# Designing a minibinder against ribosomal-protein-alanine N-acetyltransferase

The target, from Propioniciclava: MSPRLARLADAPHIAALEESFPTGRWSLDAWTQEMTSHRAQVLVEGDGESVPLGVAAFSVAGETCDLNRVIVAPAARRGGVALRLLLGGLAWAEEQGATQMMLEVEDGNEPALALYQQIGFVTLARRANYYGPGRDALVMALPLGEQA

The starting binder, 63 residues long: MMTDEELERAFRELYEAGSRNLFAEFRDRVVAQGVSPEEARRAHARFLLEVYRGRIPVSHAFN

The site spans a helical face of the target (Leu87, Gly88, Leu90, Ala91, Glu94), the stretch from Gln118 to Val122, and a strand carrying Leu142 and Pro143. The binder meets it mainly through its third helix. All structures and binding outcomes here are computer predictions, not measurements.

Every mutation is in the binder. Each mutant is compared with its parent, the best design so far.

## Mutant 1

Tyr52 rests on the target's Pro3, Leu87, Gly88 and Ala91, and Arg53 forms a salt bridge with target Glu94. What follows from Tyr52 to Phe with Arg53 to Pro?

Predicted binding is greatly reduced, and no reliable pose emerges. Phe lacks only a hydroxyl, but proline removes the salt bridge and probably distorts the helix. Their effects cannot be separated.

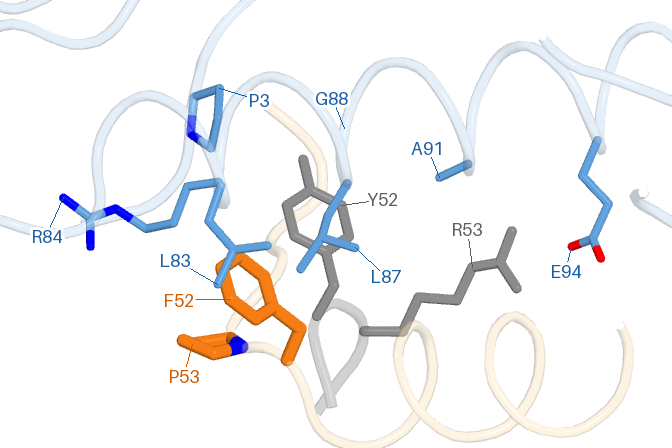
Tyr52 to Phe and Arg53 to Pro on the parent's pose, near target Leu87 and Glu94, with old side chains gray, new ones orange and target residues blue. In every panel, a dashed line is a polar contact in that particular model; the discussion ignores those that don't recur across predictions.

## Mutant 2

Phe23 touches target Gly120, Arg41 touches Val122 and Pro143, Leu49 touches Leu87, Leu90 and Ala91, and Arg53 pairs with Glu94. How do Phe23 to Thr, Arg41 to Glu, Leu49 to Ile and Arg53 to Trp fare?

The mutant badly underperforms in silico, leaving its placement uncertain. Reversing one charge, removing another and reshaping two hydrophobic contacts could each contribute.

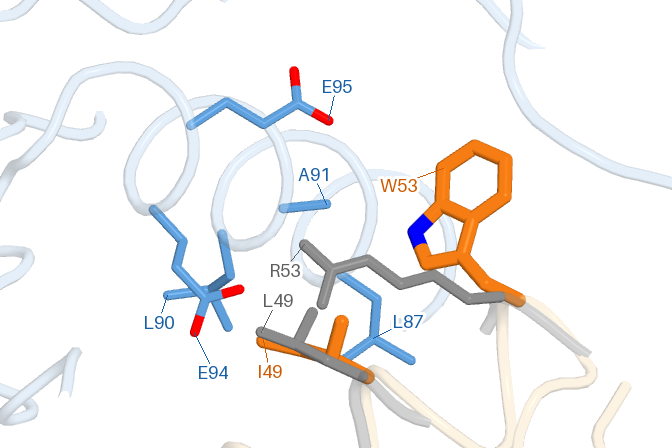
Leu49 to Ile and Arg53 to Trp on the parent's pose, near target Leu90, Ala91 and Glu94.

## Mutant 3

Ala24, in the second helix, and Pro57, in a loop, make no lasting target contact. What do Ala24 to Ser and Pro57 to Gly do?

They are predicted to impair binding. Neither new residue engages the target. Binder Arg53 and Phe62 gain contacts with target Ala91 and Leu87, while binder Glu38 leaves Pro143. These shifts do not explain the result; a floppier binder might.

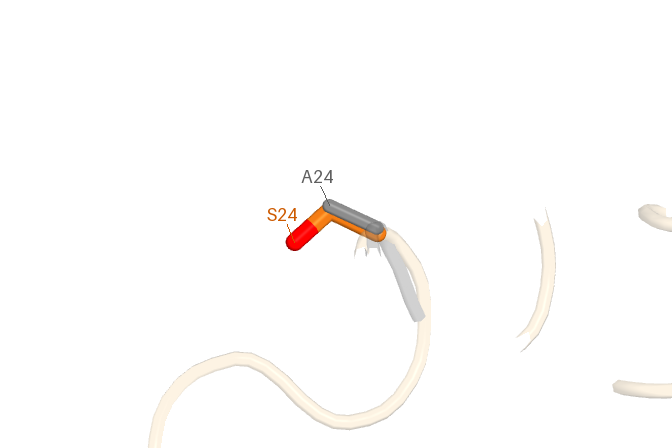
Ala24 to Ser, with no target residue near enough to draw.

## Mutant 4

Phe23 lies against target Gly120, Arg41 against Val122 and Pro143, and Leu49 against Leu87, Leu90 and Ala91. Where do Phe23 to Thr, Arg41 to Tyr and Leu49 to Met lead?

The design ranks far worse, with no dependable pose. Arg53 is intact this time, so keeping it is evidently not enough when these three positions change.

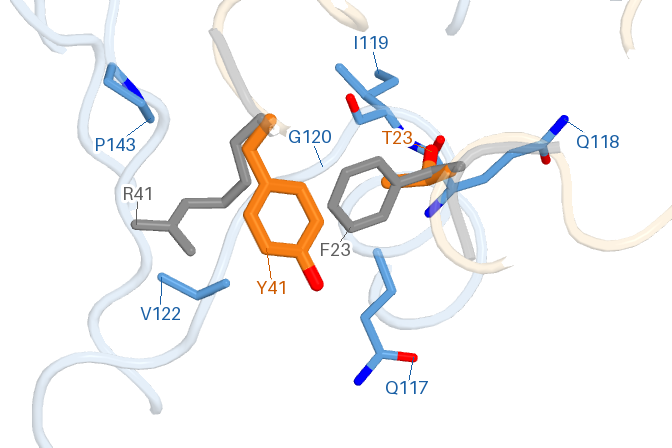
Arg41 to Tyr and Phe23 to Thr on the parent's pose, near target Gly120, Val122 and Pro143.

## Mutant 5

Ala45 touches target Leu142, while Phe47, on the same helix, has no steady partner on the target. What about Ala45 to Val with Phe47 to Leu?

The pair is predicted to stabilize the complex, and this becomes the parent. Val45 still meets Leu142, and Leu47 stays off the target. Binder Arg41 gains Leu142 and a hydrogen bond to the Gly120 backbone, and Arg53 gains Ala91, though Glu38 and Arg42 shed contacts. Valine may fill the space beside Leu142 better, but Leu47 could share the credit.

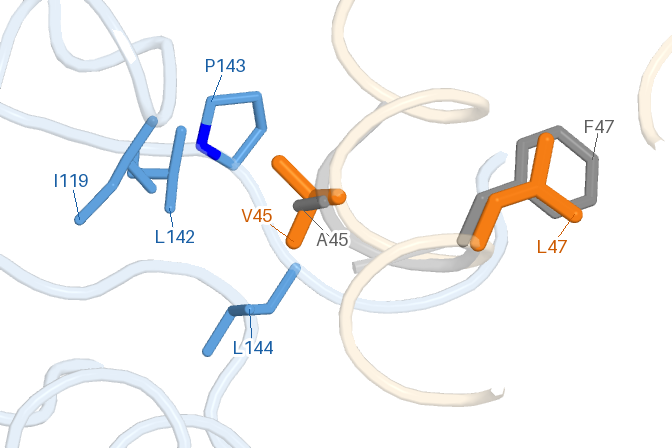
Ala45 to Val and Phe47 to Leu, with target Ile119, Leu142 and Pro143.

## Mutant 6

Arg20, in a loop, grazes target Gln118; Leu7 and Ala10, in the first helix, and Pro57 lack steady contacts. What comes of Leu7 to Lys, Ala10 to Val, Arg20 to Pro and Pro57 to Thr?

The mutant outperforms its parent in silico and replaces it. None of the new residues holds the target, and binder Arg41 even loses its Gly120 bond and Leu142 contact. Any benefit may lie in the binder's own fold.

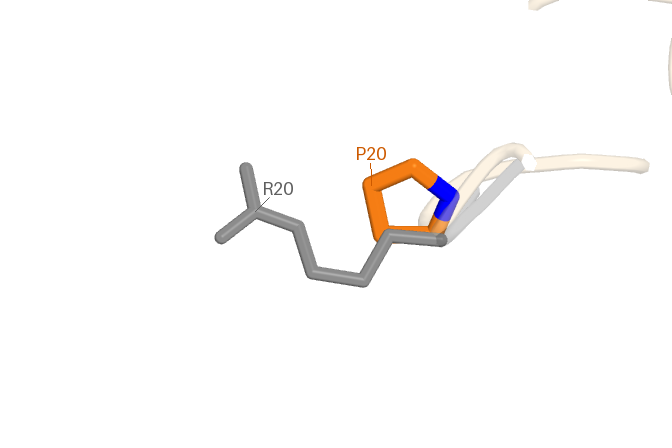
Arg20 to Pro, with no target residue within drawing range.

## Mutant 7

Tyr52 now covers target Pro3, Leu87 and Gly88, while Arg53 touches Ala91 and pairs with Glu94. How does the complex respond to Tyr52 to Trp and Arg53 to Val?

It is predicted to be strongly destabilized, with no trustworthy pose. Tryptophan may be too bulky for this surface, and valine cannot form the salt bridge.

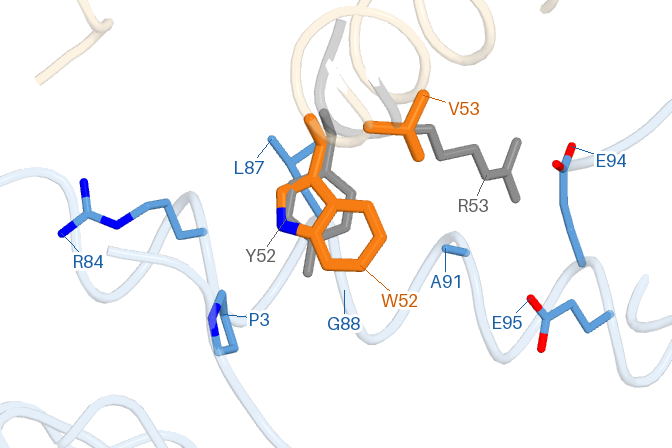
Tyr52 to Trp and Arg53 to Val, with target Pro3, Leu87, Gly88 and Glu94.

## Mutant 8

Arg42 touches target Pro143 and hydrogen-bonds to the backbone of Leu144 and Gly145, while Leu49 and Tyr52 flank target Leu87. What is the effect of Arg42 to Gln, Leu49 to Val and Tyr52 to Gln?

Predicted binding falls sharply, and the pose is unresolved. A shorter residue at 49 and a polar one at 52 probably cover the hydrophobic face poorly, while Gln42 gives up arginine's reach.

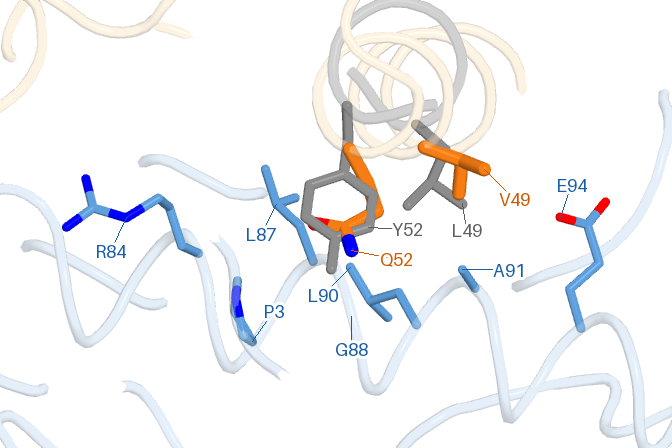
Tyr52 to Gln and Leu49 to Val, with target Leu87, Leu90 and Ala91.

## Mutant 9

Arg41 now meets target Gly120 and Val122, Leu49 meets Leu87, Leu90 and Ala91, and Phe62, in the tail, meets Leu83 and Leu87. How do Arg41 to Leu, Leu49 to Met and Phe62 to Ile compare?

They rank worse. Leu41 touches Gly120 and Pro143, and other contacts shuffle around target Gln118 and Ile119. Both Met49 and Ile62 lose Leu87, suggesting that coverage of this leucine depends on shape as well as hydrophobicity.

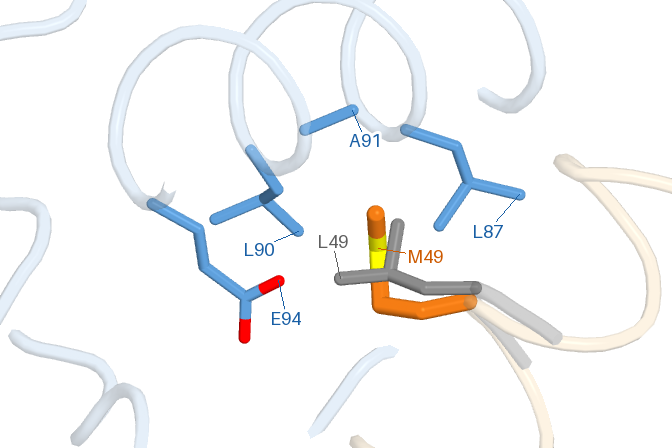
Leu49 to Met, with target Leu87, Leu90, Ala91 and Glu94.

## Mutant 10

Leu49 sits on target Leu87, Leu90 and Ala91, and Phe62 on Leu83 and Leu87. What happens with Leu49 to Pro and Phe62 to Lys?

The mutations are predicted to impair binding severely, and the binder finds no convincing position. Proline likely disrupts the main binding helix, while lysine offers a charge to two leucines.

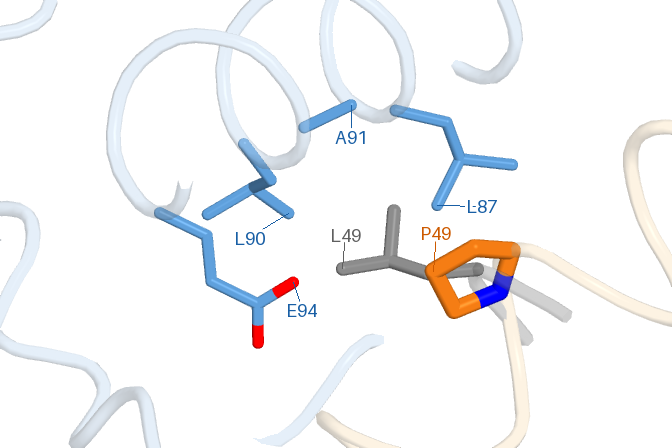
Leu49 to Pro on the parent's pose, near target Leu87, Leu90 and Ala91.

## Mutant 11

Glu8 and Leu14, in the first helix, and Ala43, in the third, have no steady target contacts. What results from Glu8 to Ala, Leu14 to Ile and Ala43 to Ile?

Predicted binding is improved, and all three carry forward, though none engages the target. Binder Leu22 gains target Gln118, and Arg41 trades Val122 for Leu142 and the Gly120 hydrogen bond. Arg42 loses its Leu144 bond and Arg53 its Ala91 contact. Altered packing within the binder may reseat the interface.

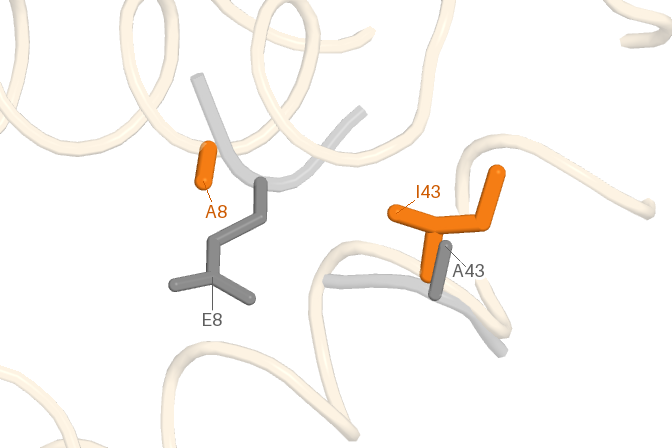
Glu8 to Ala and Ala43 to Ile, with no target residue close enough to show.

## Mutant 12

Ser19 and Pro20 brush target Gln118 in this parent, and Phe23 rests on Gly120. What do Ser19 to Thr, Pro20 to Lys and Phe23 to Leu bring?

The mutant ranks far worse. All three positions lose touch with the target, and binder Leu22, Arg41 and Leu48 lose Gln118, Leu142 and Ile119 respectively, with gains only at Val122 and Ala91. Glycine leaves backbone exposed, which a flat ring may cover better than Leu or Thr, although the loop changes could also matter.

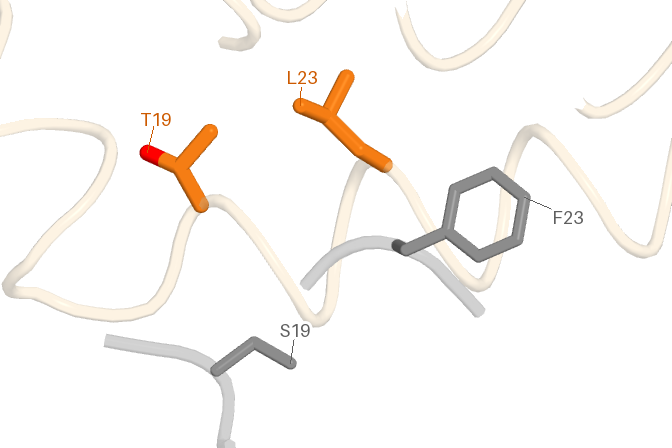
Phe23 to Leu and Ser19 to Thr, with the parent laid onto the mutant's pose and no target residue near enough to draw.

## Mutant 13

Neither Asn21, in a loop, nor Gln33, in the second helix, steadily touches the target. How do Asn21 to His and Gln33 to Arg perform?

They underperform in silico. The only new contact is between binder Arg42 and target Ala148, which does not explain the decline.

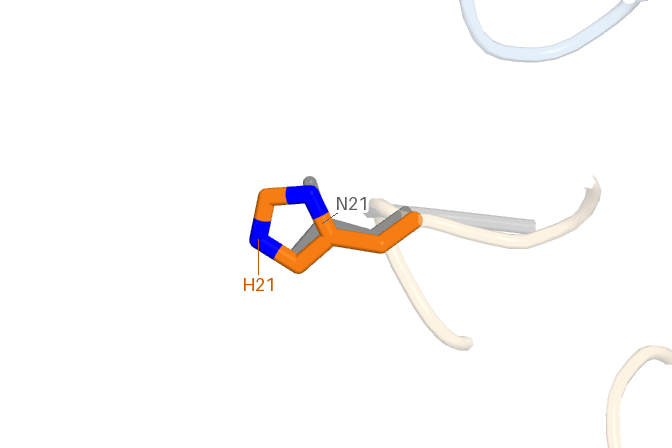
Asn21 to His, with no target residue in range.

## Mutant 14

Glu39 has no steady contact, Arg41 bonds to the target's Gly120 backbone and touches Leu142 and Pro143, and Arg42 touches Pro143. What follows from Glu39 to Gln, Arg41 to Lys and Arg42 to Met?

Predicted binding is much reduced. Gln39 stays clear, Met42 spreads over Pro143, Leu144 and Gly145, and binder Leu22 leaves Gln118. Lys41 keeps its packing but loses the hydrogen bond. Arginine's branched polar tip may suit this exposed backbone, though mutant 6 advanced without that bond.

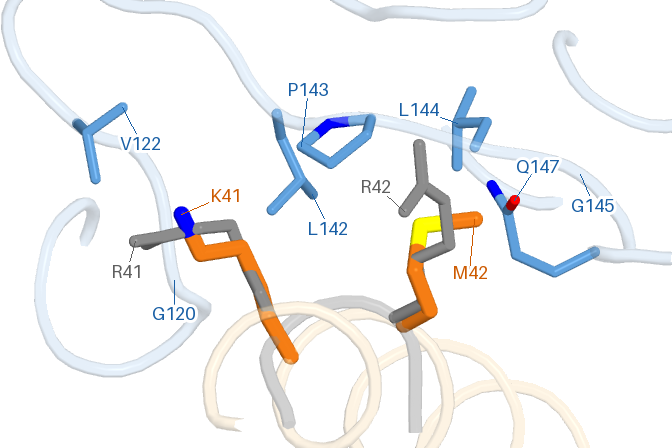
Arg41 to Lys and Arg42 to Met, with target Gly120, Leu142, Pro143 and Gly145.

## Mutant 15

Tyr15 in the first helix, Glu50 in the third and Arg55 in a loop all lack steady target contacts. Where do Tyr15 to Leu, Glu50 to Ala and Arg55 to Glu leave the design?

They are predicted to improve binding, making this the new parent. No contacts are gained or lost, so the cause is unclear; helix stability or charge distribution could be involved.

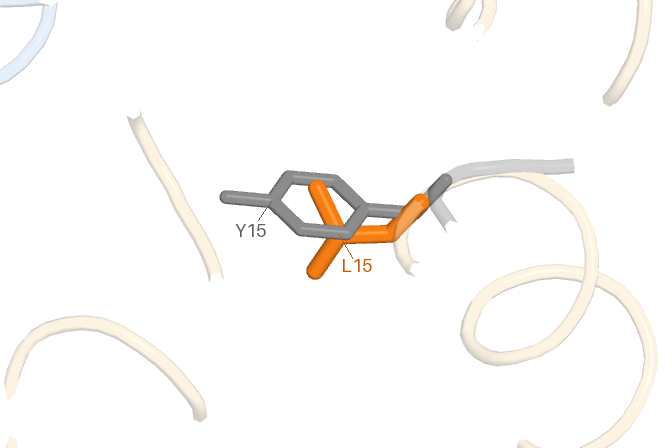
Tyr15 to Leu, with no target residue close enough to draw.

## Mutant 16

Arg42 touches target Pro143 and Gln147, and His44 hydrogen-bonds to the backbone of Gln118 and Ile119. What is the result of Arg42 to Lys with His44 to Lys?

The complex is predicted to be greatly destabilized, with no credible pose. Lysine keeps the charge at 42 but changes the shape, and at 44 it probably cannot reproduce histidine's short, rigid hydrogen-bonding geometry.

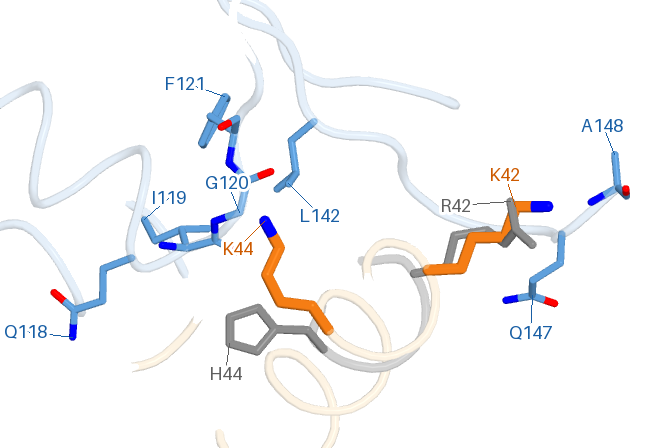
His44 to Lys and Arg42 to Lys on the parent's pose, near target Gln118, Ile119 and Gln147.

## What the target asks of a binder

The best design is mutant 15, which includes the mutations of mutants 5, 6 and 11. It ranks far better than the start and has a confidently predicted interface.

Its sequence: MMTDEEKARVFREILEAGSPNLFAEFRDRVVAQGVSPEEARRIHVRLLLAVYRGEITVSHAFN

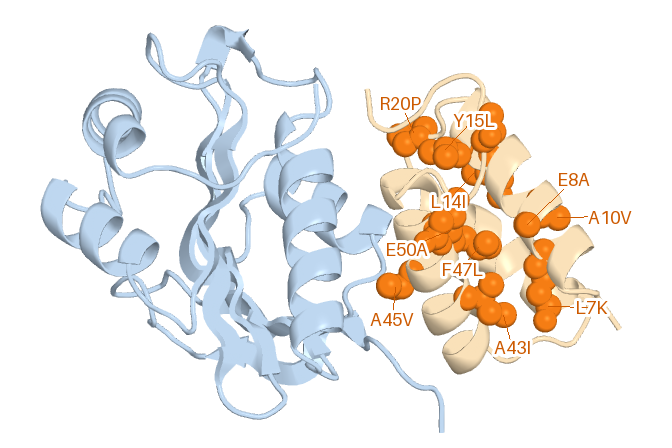
The final complex, target pale blue and binder pale orange, with side chains that differ from the start as orange spheres.

On the target's helical face, the predictions favor well-fitted hydrophobic side chains around Leu87: binder Leu48, Leu49, Tyr52 and Phe62, the last also bonding to target Arg84 through its backbone. At the edge, binder Arg53 supplies a positive charge for Glu94.

Along the target's Gln118 to Gly120, they favor hydrogen bonds to the backbone from binder His44 and Arg41, with the Phe23 ring over Gly120. By the strand, they favor a small hydrophobic residue, Val45, against target Leu142, and the long side chains of Arg41 and Arg42 over Pro143.

They disfavor proline in the binding helix, polar residues facing Leu87, and replacement of the three interface arginines, even by lysine at 41 or 42. Mutations always came in groups, so these preferences remain inferences. Apart from Val45, every retained mutation lies outside the steady contacts, so the predictions favor preserving the binding face while testing changes in the scaffold behind it.